Researcher: The target is a PPOX class F420-dependent oxidoreductase from a Chloroflexota bacterium, with this sequence: MIAPSRSGEPRGTRKARMIAIPPSARRLLENRAYGHLVTRNPDGSPQMSMLWFDVEGDELLCNTVDGRVKVRNIRRDPRVIVSVQDHDNPLWYLLVHGRVTAMTPEGAQEHIERLGERFTEPGEQELLAQFRGADAPRLLVRIAAERLGGWGPWLAEQGETTE

The starting minibinder is: MKNMTLEEALEILKKYIKDEKEYEKLKKQAEEALKKLKKHGLKQDEKSLEKAATNIVMALIEAAKEYN

Here is the predicted structure of the unmutated complex.
Amino acid sequence: MIAPSRSGEPRGTRKARMIAIPPSARRLLENRAYGHLVTRNPDGSPQMSMLWFDVEGDELLCNTVDGRVKVRNIRRDPRVIVSVQDHDNPLWYLLVHGRVTAMTPEGAQEHIERLGERFTEPGEQELLAQFRGADAPRLLVRIAAERLGGWGPWLAEQGETTE
Amino acid sequence: MKNMTLEEALEILKKYIKDEKEYEKLKKQAEEALKKLKKHGLKQDEKSLEKAATNIVMALIEAAKEYN
Repeated sequence: MIAPSRSGEPRGTRKARMIAIPPSARRLLENRAYGHLVTRNPDGSPQMSMLWFDVEGDELLCNTVDGRVKVRNIRRDPRVIVSVQDHDNPLWYLLVHGRVTAMTPEGAQEHIERLGERFTEPGEQELLAQFRGADAPRLLVRIAAERLGGWGPWLAEQGETTE
Repeated sequence: MKNMTLEEALEILKKYIKDEKEYEKLKKQAEEALKKLKKHGLKQDEKSLEKAATNIVMALIEAAKEYN
């Protein structure tokens, strides 16, 4: 019989993987962040889907339906990449190398409705209906950032601690 | 990254995605992503939208590199 092992992470390391979201990246994420989530298929190839993103504290938030390929991928391997084009400046895009820390149904329907109102205009009823017609429960997805990339002011802000 | 075109980014992605059908699926997803960006209110001209699509493909390349 093999005894249960501890997690595969180094013991005593608290700072290894998570970073605070720098001010310029936060502003980008707060400005109607329409982006893409990249998860990893079992064979290592990327799987991409388009999502609306939000930010709360130092986590990115997004919303999906349980049972999707991306959800199965995240349950197997929580490492993700998020790509967000800046809403106003076409030269700026944020890449987040992150890790999903939670996928929960609690509050998820309310969250997607708030996102839908923020990101859609009154005449986009077909898009809103897609959020309400789910065959399975919605999941609120929380993503901790481990490394930022892309192109924008946050590249110079990385490594700085918040005040 | 400087003047990389969408076509150049897709050629790089193809080097990391061995399965032709999977590559075509990802290429279609990038094309659909561009259509949704235009529909959902990003104020960008055609050149800027092509850059956004290129950036999406760059994210796919980054993921593929980490597993290959």

Modeller: All structures and effects on binding here come from calculation, not experiment.

Researcher: The first step changes the binder's isoleucine 56 to glutamine and tyrosine 67 to glutamate. Ile56 rests on target His36 and Met48, and Tyr67 on Gly44.

Modeller: The pair is predicted to destabilize the complex, so the start remains the working design. No reliable pose emerges, perhaps because polar groups replace two packing side chains.

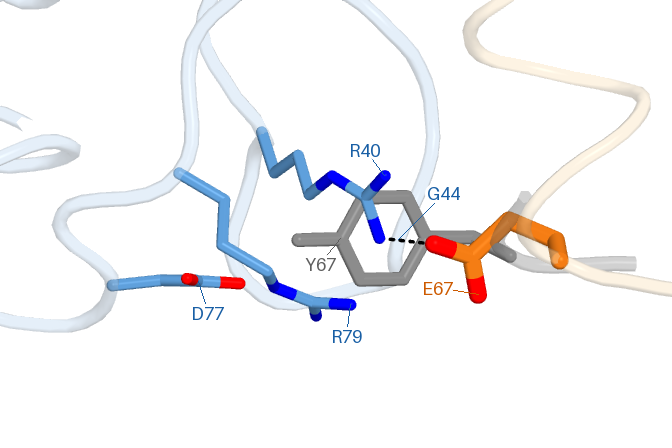
Tyrosine 67 to glutamate near target Arg40, Gly44, Asp77 and Arg79, with the old side chain gray, the new one orange and target residues blue. Each close-up shows one of several predicted models, with close polar atoms joined by dashes; a bond that most other predictions lack is treated as absent in the text.

Researcher: What about leucine 42 to phenylalanine with methionine 58 to histidine? Loop residue Leu42 grazes target Gln85 and His87, while Met58, in helix 3, has no lasting contact.

Modeller: The calculation favors this, and it becomes the working design. Phe42 packs against target Tyr34 and His87. His58 hydrogen-bonds to target Tyr93 and lies against it and Leu95. Both rings plausibly suit these aromatic neighbors, though their contributions can't be separated.

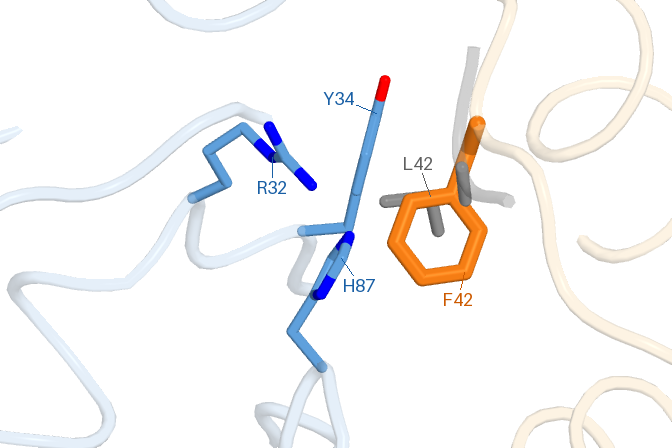
Leucine 42 to phenylalanine, with the old binder laid onto the new pose, near target Arg32, Tyr34 and His87.

Researcher: Next come leucine 60 to isoleucine and glutamate 62 to tryptophan. Leu60 touches target Val38 and Met48; Glu62 touches Leu95 and His97.

Modeller: They are strongly disfavored and dropped. The binder can't be placed with confidence, so I can only suspect isoleucine's branching or tryptophan's bulk.

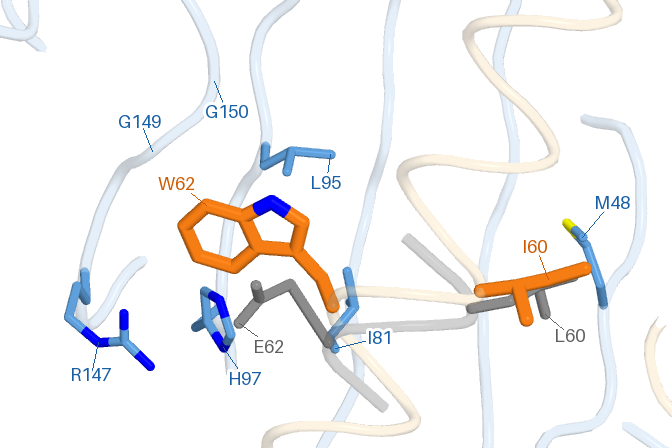
Leucine 60 to isoleucine and glutamate 62 to tryptophan, near target Met48, Ile81, Leu95 and His97.

Researcher: And glutamate 62 to serine, with methionine 1 to aspartate? Met1 has no stable contact at this point.

Modeller: That is predicted to destabilize the complex and isn't kept. Asp1 finds no partner, and Ser62 only brushes target Ile81, Leu95 and His97. Serine may be too short to cover that surface.

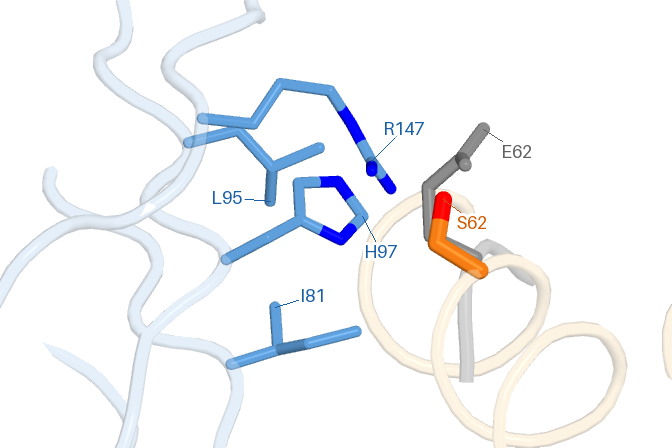
Glutamate 62 to serine beside target Ile81, Leu95, His97 and Arg147.

Researcher: Take methionine 1 to phenylalanine with alanine 52 to asparagine. Ala52 just reaches target Gln85.

Modeller: The prediction is essentially unchanged, so the working design stands. Phe1 skims target Tyr93 and Asn52 leans on Gln85, apparently adding little.

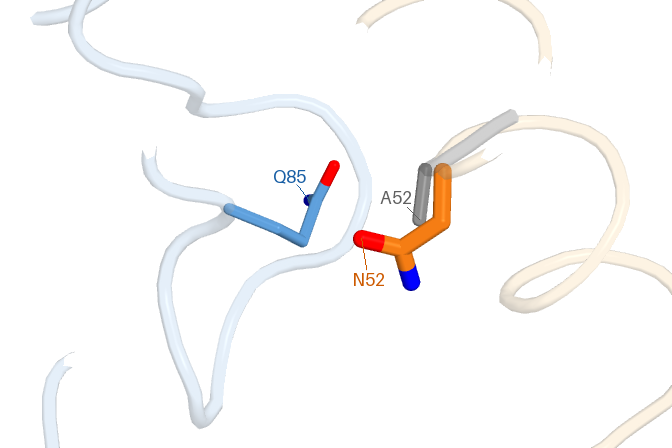
Alanine 52 to asparagine beside target Gln85.

Researcher: Now leucine 49 to serine and asparagine 55 to serine, both in helix 3. Leu49 has no regular partner; Asn55 hydrogen-bonds to target Gln85 and touches Tyr93.

Modeller: This step is predicted to stabilize the complex greatly, and both substitutions carry forward. Ser49 stays off the target. Ser55 makes two hydrogen bonds with target Ser83, one involving backbone, and nestles against Gln85 and Tyr93. Binder Met1 and His40 also gain hydrogen bonds, to target Tyr93 and Tyr34. A small hydroxyl side chain may let the helix sit closer to the strand, though Ser49 could contribute indirectly.

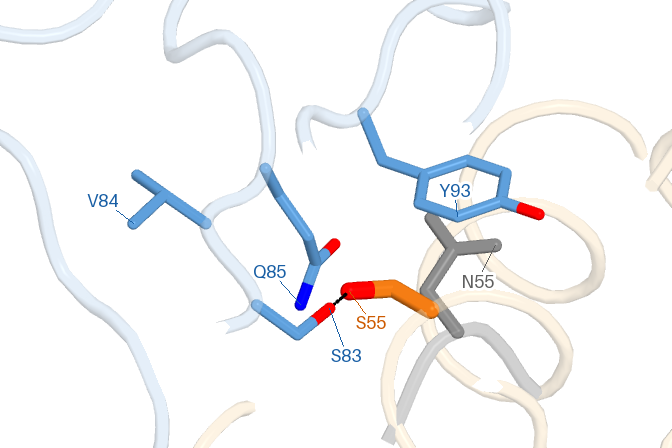
Asparagine 55 to serine among target Ser83, Val84, Gln85 and Tyr93.

Researcher: How about lysine 51 to valine with tyrosine 67 to arginine? Lys51 lies along target Gln85 and Pro90 through Tyr93, hydrogen-bonding to the backbone of Asp86 and Asn89. Tyr67 covers target Asp43 through Ser45.

Modeller: The calculation is about neutral, and neither is adopted. Val51 keeps most of the packing without the hydrogen bonds, Arg67 touches only target Gly44, and binder Glu66 loses its salt bridge to target Arg79. New contacts from binder Leu37 and Ser48 may compensate.

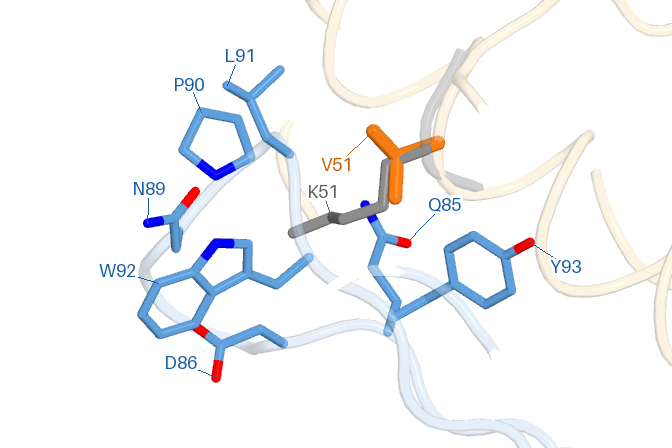
Lysine 51 to valine near target Gln85, Asp86 and Asn89 through Tyr93.

Researcher: In helix 2, consider leucine 26 to histidine and lysine 36 to histidine. These contact target Pro46 and Met50, respectively.

Modeller: The calculation heavily disfavors them, and they are discarded. There is no trustworthy pose. Polar rings may fit these nonpolar partners less well than aliphatic chains do.

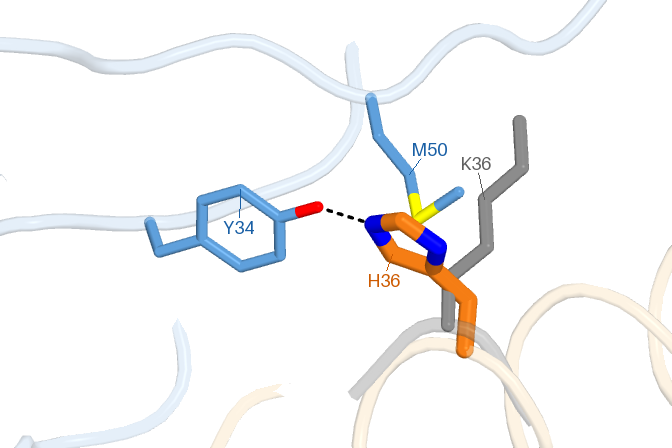
Lysine 36 to histidine near target Tyr34 and Met50.

Researcher: What of lysine 47 to arginine with serine 55 to valine? Lys47 rests on target Leu91, and Ser55 has its two bonds to Ser83.

Modeller: A large destabilization is predicted, so we keep the working design. Arg47 hardly reaches target Pro90. Val55 retains only the backbone bond, and binder Lys51 slips off target Trp92 and Tyr93. The missing hydroxyl is a plausible cause.

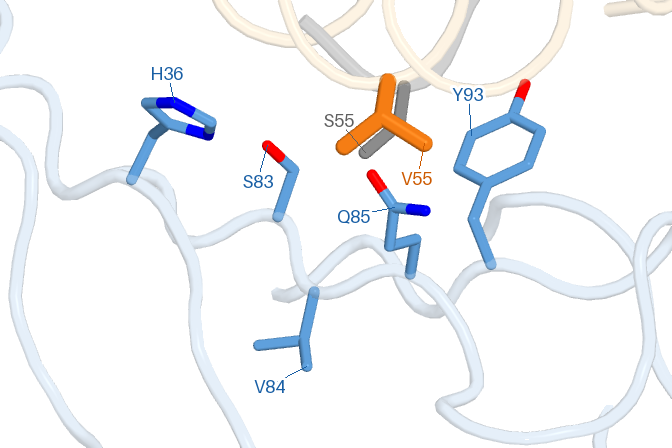
Serine 55 to valine near target His36, Ser83, Gln85 and Tyr93.

Researcher: Then serine 55 to proline, with glutamate 66 to isoleucine? Glu66 forms salt bridges with target Arg40 and Arg79.

Modeller: This is disfavored and set aside. Pro55 loses the side-chain bond to target Ser83, Ile66 merely grazes Arg79, and binder His40 leaves target Tyr34. Losing both the hydroxyl and the charge pairing probably matters.

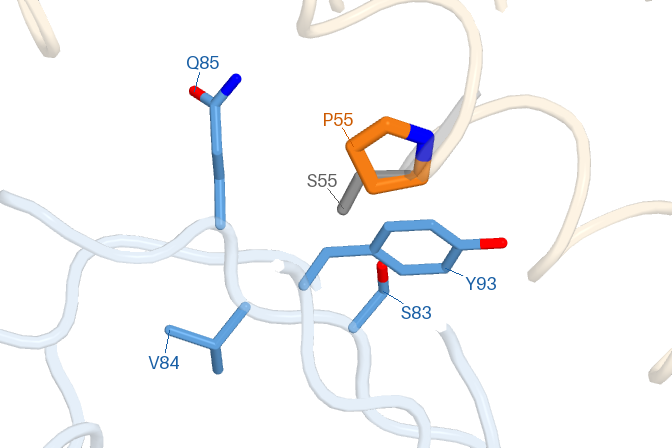
Serine 55 to proline among target Ser83, Val84, Gln85 and Tyr93.

Researcher: Next, lysine 36 to valine and leucine 60 to methionine. They currently sit on target Met50 and Met48, respectively.

Modeller: The complex is predicted to be far less stable, and both are rejected. Each keeps its partner, and Met60 adds target Pro46, so local contacts don't explain it. Elsewhere, binder Met1, Lys2 and Leu37 lose target Tyr93, Trp151 and Tyr34, suggesting a subtly altered fit.

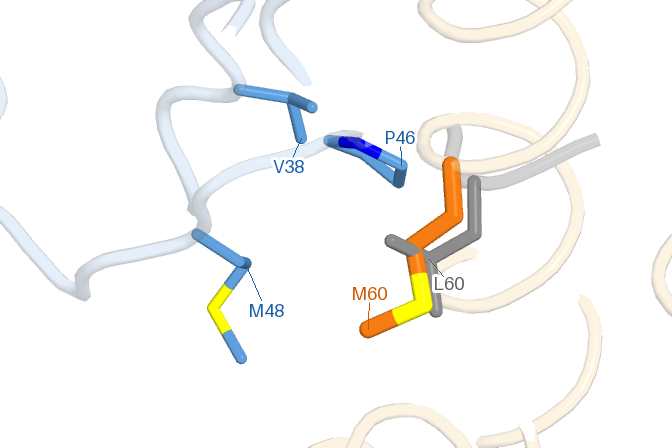
Leucine 60 to methionine near target Val38, Pro46 and Met48.

Researcher: Suppose serine 55 to valine comes with histidine 58 to isoleucine. They hydrogen-bond to target Ser83 and Tyr93, respectively.

Modeller: That is sharply disfavored and goes no further. Both new side chains touch only target Tyr93, with the hydrogen bonds gone. Nonpolar packing alone seems a poor replacement here.

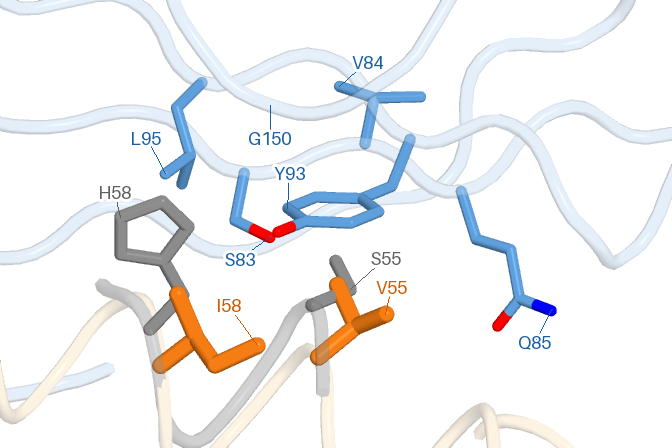
Serine 55 to valine and histidine 58 to isoleucine near target Ser83, Gln85, Tyr93 and Leu95.

Researcher: And lysine 2 to histidine with glutamate 62 to alanine? Lys2 touches target Trp151; Glu62 still lies on Leu95 and His97.

Modeller: They are predicted to destabilize the complex severely and aren't retained. The pose is uncertain. Every replacement of Glu62 so far has been disfavored, hinting that its length and charge suit the site, but each came with another substitution.

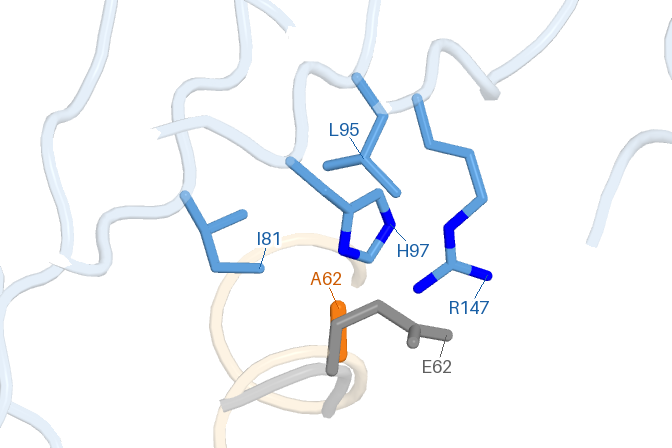
Glutamate 62 to alanine near target Ile81, Leu95, His97 and Arg147.

Researcher: Consider leucine 60 to alanine with tyrosine 67 to methionine. Leu60 meets target Met48, and Tyr67 spans Asp43 through Ser45.

Modeller: Strongly disfavored, so the working design stays. No dependable pose results. Since larger and equal-sized replacements at 60 also appear in disfavored pairs, leucine's particular shape may matter.

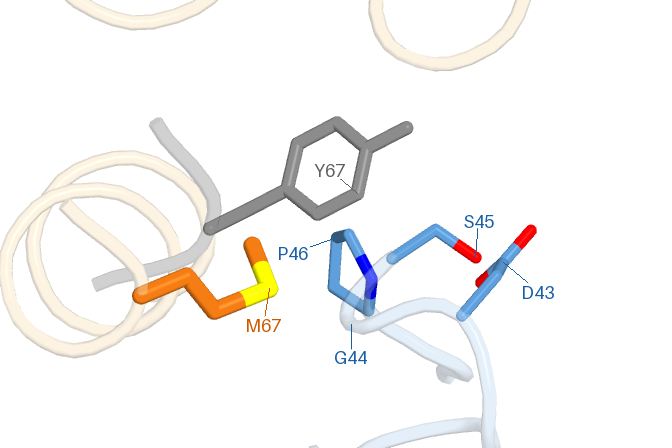
Tyrosine 67 to methionine beside target Asp43 through Pro46.

Researcher: What about alanine 52 to serine and alanine 63 to methionine? Ala52 grazes target Gln85, and Ala63 touches Pro46.

Modeller: The pair is predicted to stabilize the complex and joins the working design. Ser52 hydrogen-bonds to target Gln85. Met63 reaches target Val38, Thr39, Arg40, Pro46, Val80 and Ile81, and binder Glu62 now also packs against Ile81. Methionine seems to fill space that alanine leaves empty, though the new hydrogen bond may share the credit.

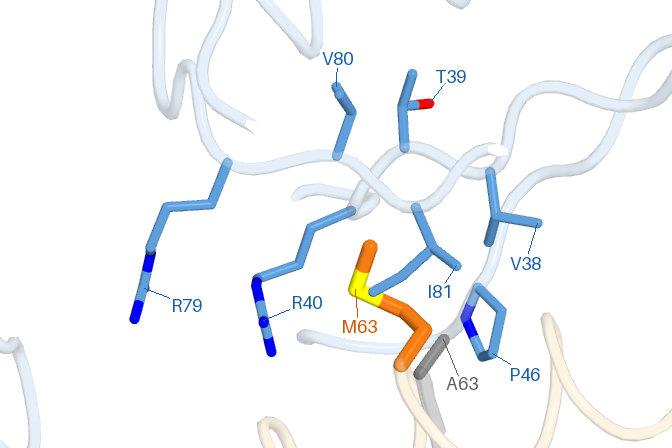
Alanine 63 to methionine among target Val38, Thr39, Arg40, Pro46, Val80 and Ile81.

Researcher: Now lysine 21 to glutamate and lysine 38 to glutamate, in helix 2. Neither lysine holds onto the target.

Modeller: The calculation disfavors this by a wide margin, so the lysines stay. The glutamates make no lasting contact either. Binder Glu22 and His40 lose target Ser45 and Tyr34, while Asn3 and Gln29 gain bonds to target backbone. The charge reversals may shift the helix, but the contacts give no direct explanation.

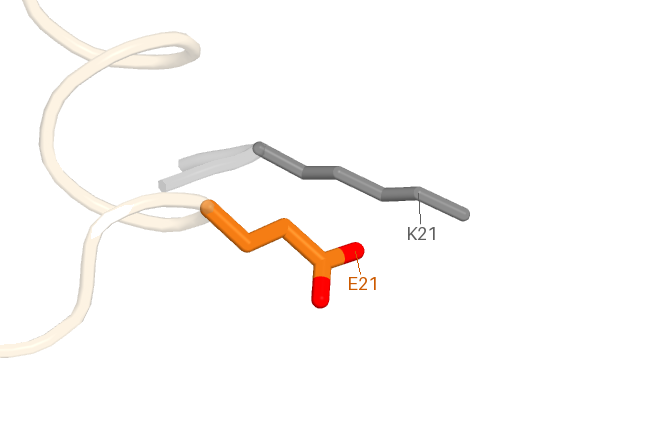
Lysine 21 to glutamate, with no target residue close enough to draw.

Researcher: And threonine 54 to isoleucine with methionine 63 to leucine? Thr54 touches target Tyr93, and Met63 occupies the site around Val38 and Ile81.

Modeller: These are predicted to be highly destabilizing and are left out. The binder adopts a different pose, with Ile54 against target Gln85 and Pro90, making a backbone hydrogen bond to Gln85. Leu63 reaches only target Val38 and Pro46. Leucine may lack methionine's reach, although the changed pose clouds that inference.

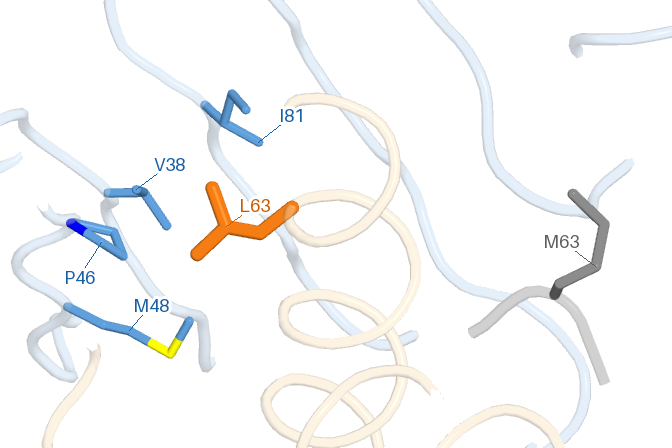
Methionine 63 to leucine, with the old binder laid onto the new pose, near target Val38, Pro46, Met48 and Ile81.

Researcher: Which design comes out best?

Modeller: The one carrying Phe42, Ser49, Ser52, Ser55, His58 and Met63. It has a confidently modelled interface and is strongly favored over the start: MKNMTLEEALEILKKYIKDEKEYEKLKKQAEEALKKLKKHGFKQDEKSSEKSATSIVHALIEMAKEYN

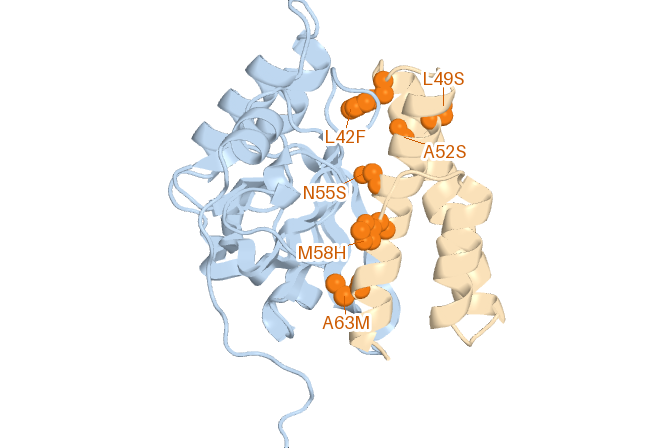
The whole final complex, with the target pale blue, the binder pale orange and side chains that differ from the start as orange spheres.

Researcher: So what does this target want from a binder?

Modeller: The predictions favor helix 3 lying across the target's strands, with small hydroxyl side chains at binder positions 52 and 55 for target Gln85 and Ser83, and a hydrogen-bonding ring at 58 for Tyr93. Alongside these they favor nonpolar packing: binder Ile56 and Leu60 on target Met48, a long, flexible Met63 reaching Val38 and Ile81, and an aromatic Phe42 by Tyr34 and His87.

They also support keeping binder Glu62 by target His97, Glu66 by Arg79, and the aliphatic chains of Leu26 and Lys36 on Pro46 and Met50. Positions 51 and 67 tolerate at least one joint change. They argue against removing the hydroxyl at 55, reshaping 60 or 62, and making both 21 and 38 acidic. Because every step pairs two substitutions, each single-position preference remains an inference.